User: The target is Antitoxin: MIGRYIVTDPEICHGKPTFRGTRIMVWQVLEQAANGMSWEAIIEEWRGSITKEAIAEAVRLASQAFIEHAHEYTLELTTT

The starting minibinder is: SPSREEFIRMARALLPVLRNAARGGEVELSAQQFEFLALSPPEVDEEAEELVEAARESGKVDPEALREAVRRMRENRERWAAQ

The two are predicted to dock like this:
């Protein structure tokens, strides 16, 4: 279990992160947001099955994952 | 660990999300998002500058925190360039 609203389950979407209780992958929603869809429009697209709080968690977790990888990548760059 | 190309792709995907969220008032940019901005690779400078401008225009971001994030971003560019 990754977060309050986001989970991984090997039997759901091959273990890719999804919103709890759905088969909606986190990256699908992030792509919609990146393309300029408002969060209200995204929620309507998925018929209210995800919330603003869930989208906010997705953004926070994505930022956190990037930061963690960035620190590892930076260390690798300096040691190579 | 992700390759340099994957790392750039991740940054390219996430920066527009944050920019659009900042413009719409959907998300307060926090220390975490400023650290993300500061660590982004130079290949996404255009996207990063767009996020900086959106954050500044929103009026919901501490100007000193934003200036510090931009300063760190510029320092990291030197590290990237040394590779």
């Amino acid at each position: 279990m990754i977060g309050r609203y986001i989970v991984t389950d090997p039997e759901i979407c091959h273990g890719k992160p999804t919103f709890r209780g759905t088969r909606i992958m986190v990256w699908q929603v992030l792509e919609q947001a990146a393309n300029g869809m408002s969060w209200e429009a995204i929620i309507e697209e998925w018929r209210g099955s995800i919330t603003k709080e869930a989208i906010a968690e997705a953004v926070r977790l994505a930022s956190q994952a990037f930061i963690e990888h960035a620190h590892e990548y930076t260390l690798e760059l300096t040691t190579t | 660990s992700p390759s340099r190309e994957e790392f750039i792709r991740m940054a390219r995907a996430l920066l527009p999300v944050l920019r659009n969220a900042a413009r719409g008032g959907e998300v307060e940019l926090s220390a975490q998002q400023f650290e993300f901005l500061a660590l982004s690779p130079p290949e996404v400078d255009e996207e990063a500058e767009e996020l900086v401008e959106a954050a500044r225009e929103s009026g919901k971001v501490d100007p000193e925190a934003l200036r510090e994030a931009v300063r760190r971003m510029r320092e990291n560019r030197e590290r990237w360039a040394a590779q």

Reply: All structures here, and all verdicts on whether a mutation strengthens, weakens or maintains binding, are computed rather than measured.

User: The first candidate changes binder Leu14 to Glu, Glu26 to Asp and Ser40 to Asn. On the target, Leu14 touches Ala62 and Ser63, Glu26 meets Trp39, and Ser40 grazes Phe66. What happens?

Reply: The predicted effect is strongly negative, with no reliable binding arrangement. Burying a charge at position 14 may be costly, but the mutations cannot be separated.

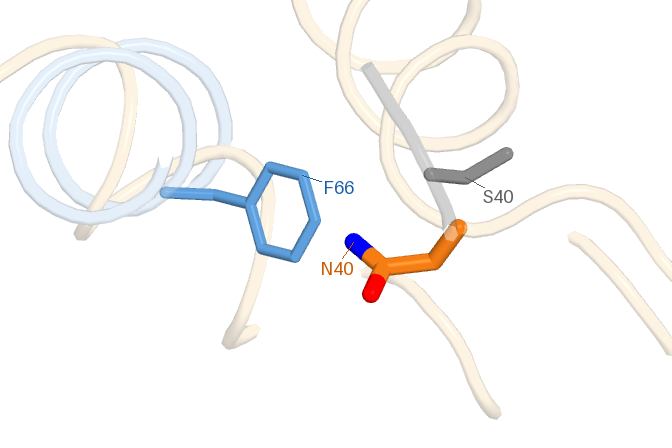
Binder Ser40 to Asn is overlaid on the baseline pose near target Phe66, with the old side chain gray, the new orange and the target blue. Here and below, any dashes link polar atoms that lie close in one sampled model; only those that persist from model to model count as bonds in the text.

User: What about binder Pro16 to Leu, Glu26 to Trp and Pro41 to Ile? The originals touch target Ala34, Trp39 and, faintly, Phe66, respectively.

Reply: Together they have a negative predicted effect. The binder's placement is uncertain, so contacts cannot explain why.

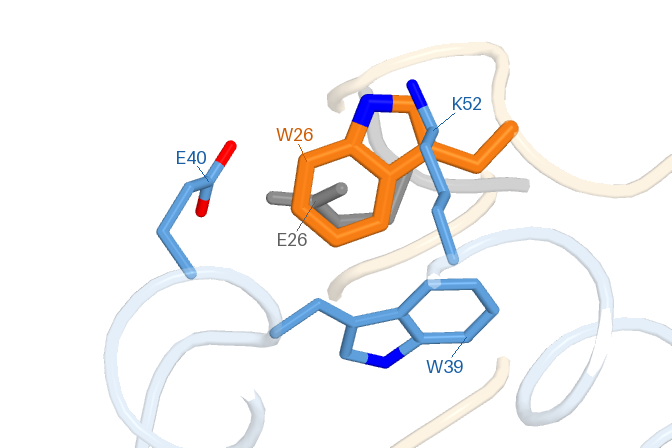
Binder Glu26 to Trp appears with target Trp39, Glu40 and Lys52.

User: And binder Glu26 to Asp, Gln32 to Asn and Leu39 to Arg? On the target, Glu26 meets Trp39; Gln32 hydrogen-bonds to Arg60's backbone and touches Ser63, Gln64 and Ile67; Leu39 covers Ile67, Ala70 and His71.

Reply: The prediction is negative, and no dependable complex emerges. Shorter side chains may lose reach, and arginine may suit the largely nonpolar patch poorly.

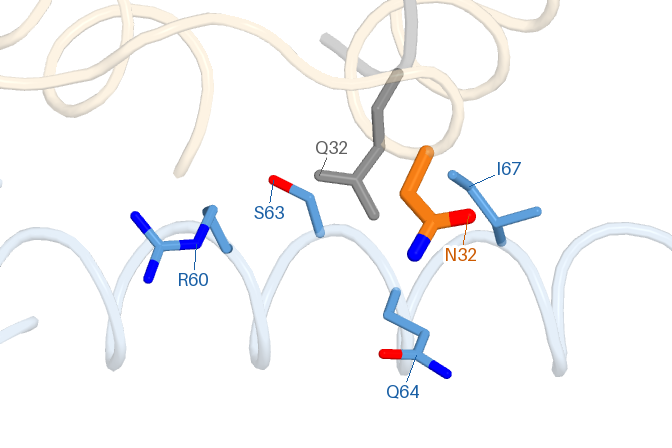
Binder Gln32 to Asn appears with target Arg60, Ser63, Gln64 and Ile67.

User: How does binder Leu14 to Tyr fare? The leucine lies against target Ala62 and Ser63.

Reply: Its predicted effect is negative. The docking is uncertain, but an aromatic ring may be too bulky so close to the target helix.

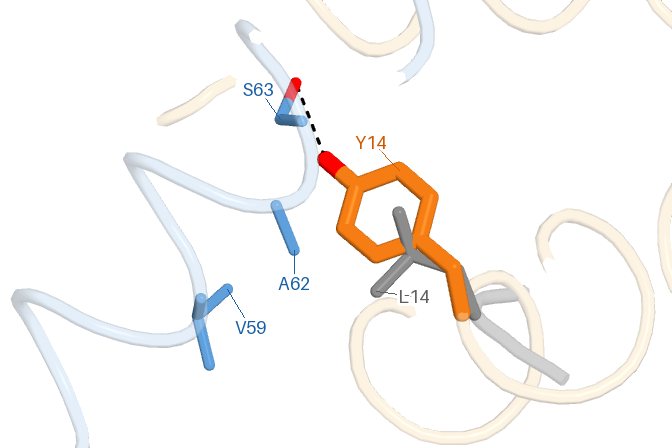
Binder Leu14 to Tyr appears with target Val59, Ala62 and Ser63.

User: What about Phe36 to Ile, in the binder's second helix? The ring contacts target Phe66 and Ile67.

Reply: The predicted effect is positive, and this becomes the baseline. Ile36 keeps both partners and adds target Ser63. Binder Leu14 gains target Phe66, while binder Gln32 loses target Gln64. A smaller hydrophobic side chain probably lets the helices nest better.

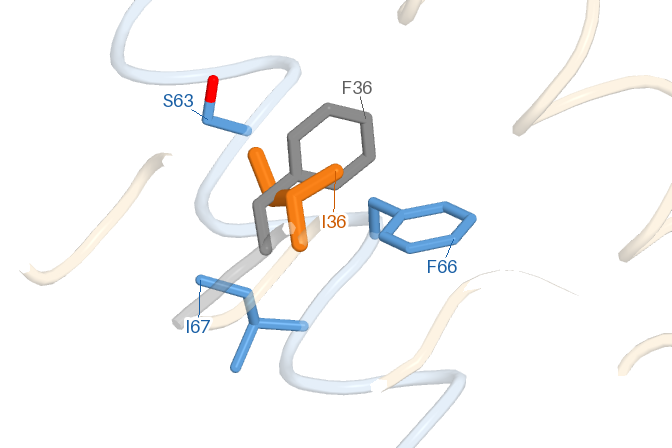
Binder Phe36 to Ile appears with target Ser63, Phe66 and Ile67.

User: And Leu39 to Pro, in the same binder helix? The leucine now rests on target Ala70.

Reply: That is strongly negative in the predictions, leaving no trustworthy placement. Proline lacks the backbone hydrogen used in helical bonding and probably distorts this segment.

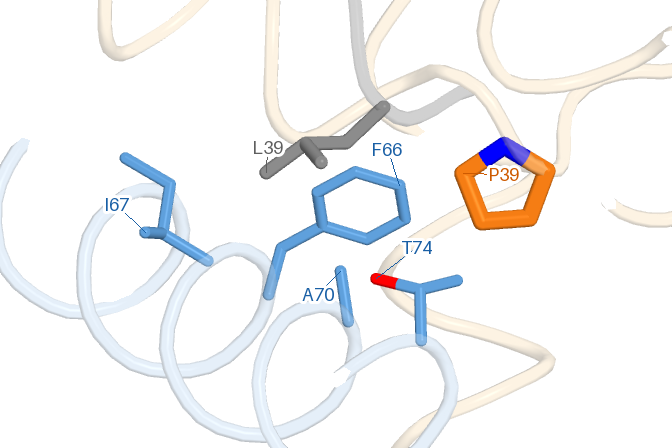
Binder Leu39 to Pro is overlaid on the baseline pose near target Phe66, Ile67, Ala70 and Thr74.

User: What does Gln83 to Ser do? This terminal binder residue has no consistent target contact in the baseline.

Reply: The predicted effect is neutral, so the baseline stays. Serine touches target Leu77, but a contact from a presumably mobile tail may be worth little.

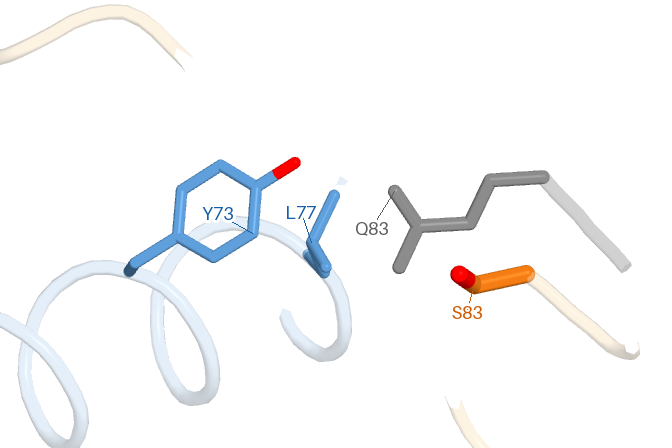
Binder Gln83 to Ser appears with target Tyr73 and Leu77.

User: And binder Gln33 to Ser? The glutamine only brushes target Ser63.

Reply: Predicted binding is essentially unchanged, and the mutation is not kept. Serine finds no lasting partner, suggesting that this position contributes little.

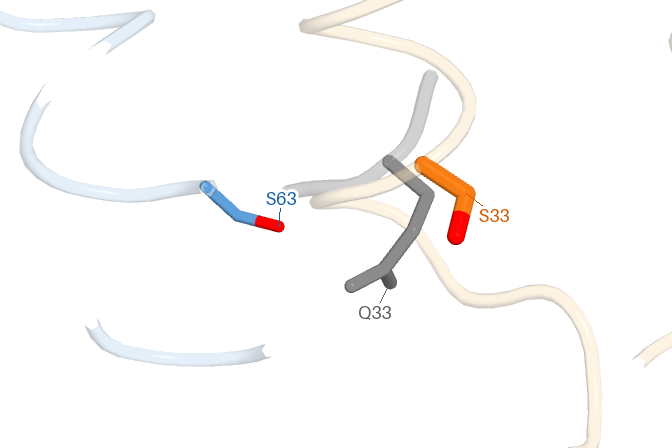
Binder Gln33 to Ser appears with target Ser63.

User: What about Pro16 to Ile, in the binder's first helix? Proline touches target Ala34.

Reply: This is predicted to be neutral, so proline stays. Isoleucine keeps that contact, while binder Met10, Val17 and Asn20 lose their respective links to target His69, Leu30 and the Ala33 backbone. The contacts do not explain why those losses are tolerated.

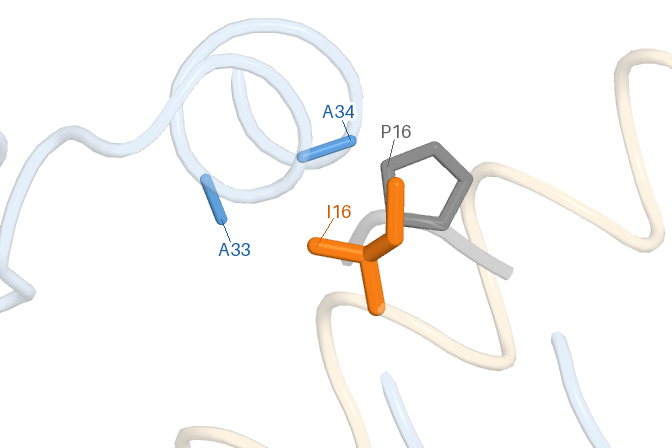
Binder Pro16 to Ile appears with target Ala33 and Ala34.

User: How about binder Leu14 to Phe, Glu35 to Lys and Leu39 to His? On the target, Leu14 touches Ala62 and Phe66, Glu35 meets Ile67, and Leu39 meets Ala70.

Reply: The combined prediction is negative. Phe14 touches target Val59, Ala62 and Ser63 but not Phe66, Lys35 keeps target Ile67, and His39 adds target His71. The binder's ends gain contacts, but its Ala21 and Gln32 lose target Trp39 and Ile67, respectively. Disturbed central packing may outweigh peripheral gains.

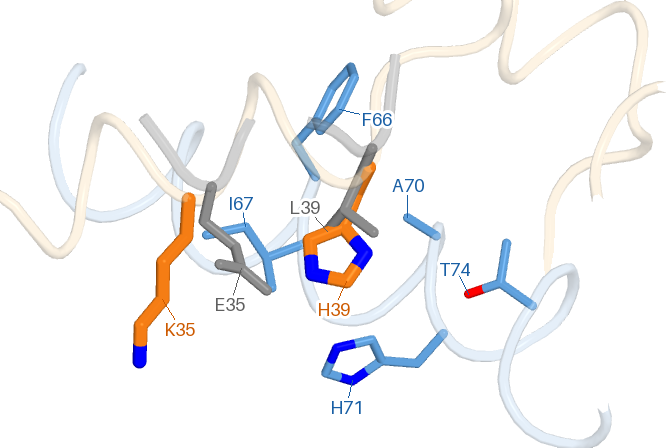
Binder Leu39 to His and Glu35 to Lys appear with target Phe66, Ile67, Ala70, His71 and Thr74.

User: And Ala13 to Leu, in the binder's first helix? Alanine scarcely reaches target Ala34.

Reply: A strongly positive predicted effect makes this the baseline. Leucine reaches target Leu30 and Glu31, probably burying nonpolar surface that alanine is too short to cover.

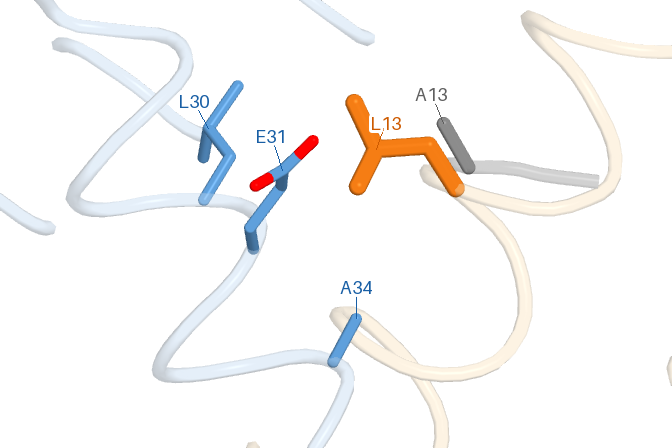
Binder Ala13 to Leu appears with target Leu30, Glu31 and Ala34.

User: What about binder Val17 to Ile, Ser30 to Ala and Leu39 to Ala? Val17 sits among target Leu30, Ala33, Ala34 and Val59, Ser30 has no regular target partner, and Leu39 touches target Ile67 and Ala70.

Reply: This candidate's predicted effect is negative. Ile17 keeps valine's partners, Ala39 only grazes the target, and binder Asn20 loses its hydrogen bond to target Ala34's backbone. Crowding at 17 and lost packing at 39 could both contribute.

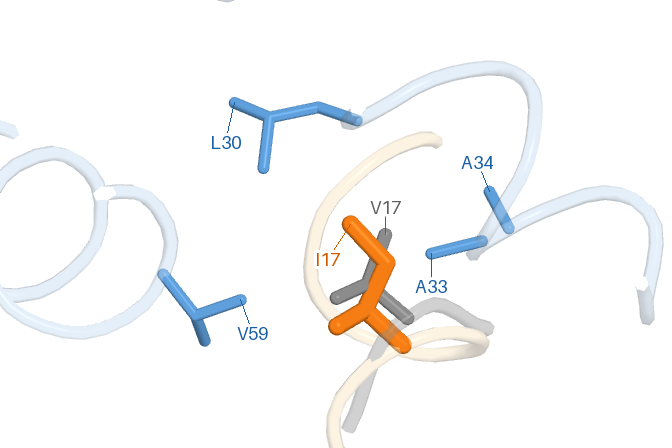
Binder Val17 to Ile appears with target Leu30, Ala33, Ala34 and Val59.

User: And binder Phe7 to Ile, Glu35 to His and Arg79 to Trp? Phe7 touches target Phe66, His69 and Ala70; Glu35 meets target Ile67 and hydrogen-bonds to His71; Arg79 has no stable target contact.

Reply: The prediction is positive, and all three enter the baseline. Ile7 adds target Tyr73, His35 keeps target Ile67 without the hydrogen bond, and Trp79 reaches target Thr74 and Leu77. Binder Pro2 and Leu14 also gain contacts. Broader packing along the target helix is a plausible cause, though no single mutation can be credited.

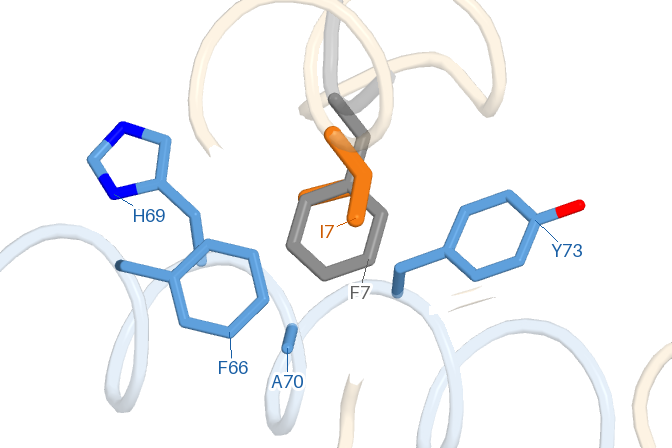
Binder Phe7 to Ile appears with target Phe66, His69, Ala70 and Tyr73.

User: How do binder Val17 to Ile, Leu39 to Ser and Trp79 to Ser fare? On the target, Val17 touches Leu30, Ala33, Ala34 and Val59; Leu39 meets Ile67 and Ala70; Trp79 covers Thr74 and Leu77.

Reply: Their predicted effect is strongly negative. Ile17 retains its neighbors, but Ser39 and Ser79 merely skim target Thr74 and Leu77, respectively, and binder Pro2, Ala21 and Gln32 lose contacts. The small polar serines probably leave hydrophobic surface uncovered.

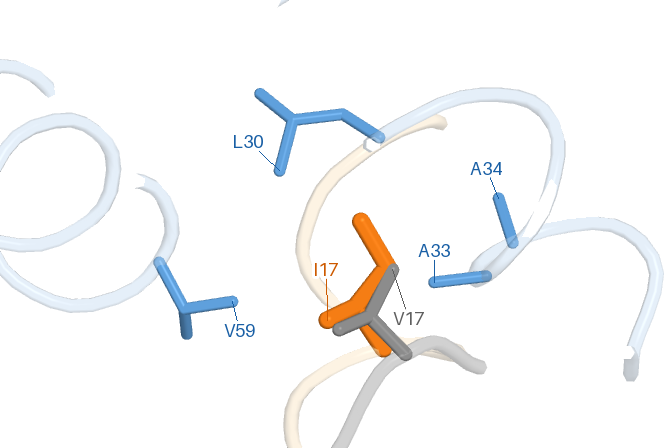
Binder Val17 to Ile is drawn beside target Leu30, Ala33, Ala34 and Val59.

User: What about binder Val17 to Ile alone, where valine has those same target partners?

Reply: By itself, it has a negative predicted effect. The partners are unchanged and offer no explanation, though the extra carbon may crowd a snug site.

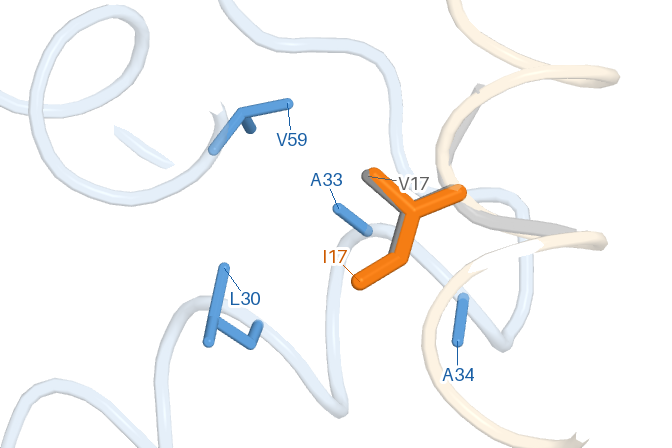
Target Leu30, Ala33, Ala34 and Val59 are shown with binder Val17 to Ile.

User: And binder Leu39 to Trp? Leucine contacts target Ile67 and Ala70.

Reply: The prediction comes out negative. Tryptophan touches target Phe66, Ala70, His71 and Thr74 but loses Ile67. Since candidates with smaller residues here also suffer, leucine's shape seems to matter more than bulk.

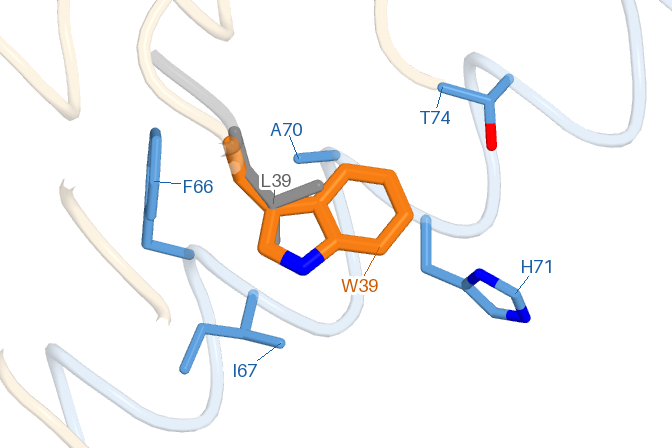
Binder Leu39 to Trp appears with target Phe66, Ile67, Ala70, His71 and Thr74.

User: Which design is best overall, and what does this target want?

Reply: The best carries Phe7 to Ile, Ala13 to Leu, Glu35 to His, Phe36 to Ile and Arg79 to Trp. Its interface is confidently modelled, and the predicted effect relative to the start is strongly positive.

Its sequence is: SPSREEIIRMARLLLPVLRNAARGGEVELSAQQFHILALSPPEVDEEAEELVEAARESGKVDPEALREAVRRMRENREWWAAQ

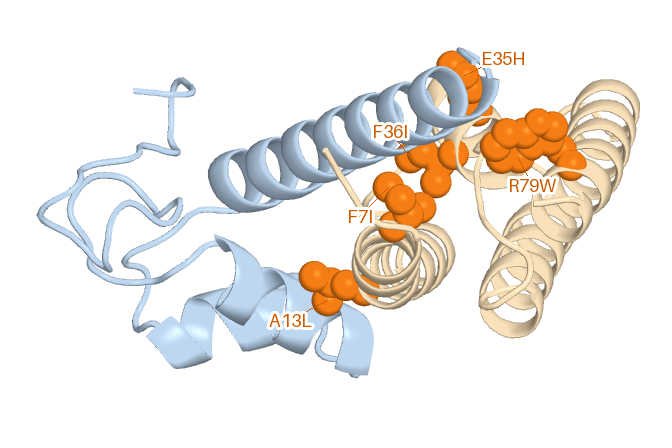
The final complex shows the target in pale blue and the binder in pale orange, with mutated side chains as orange spheres.

The predictions favor closely fitting aliphatic side chains against the target's helices. Binder Leu13 and Val17 cover the patch around target Leu30, while binder Ile7, Leu14, Ile36 and Leu39 surround target Phe66, Ile67 and Ala70. Binder Asn20 supplies hydrogen bonds to the target backbone, and binder Trp79 and Trp80 extend the packing over target Tyr73, Thr74 and Leu77. Ile7, His35 and Trp79 are supported only as a group, and binder positions 16, 33 and 83 tolerate the mutations tried.

On the binder, the predictions disfavor tyrosine at 14, isoleucine at 17, and proline or tryptophan at 39. Combined mutations also suggest avoiding glutamate or phenylalanine at 14, and small, polar or charged residues at 39.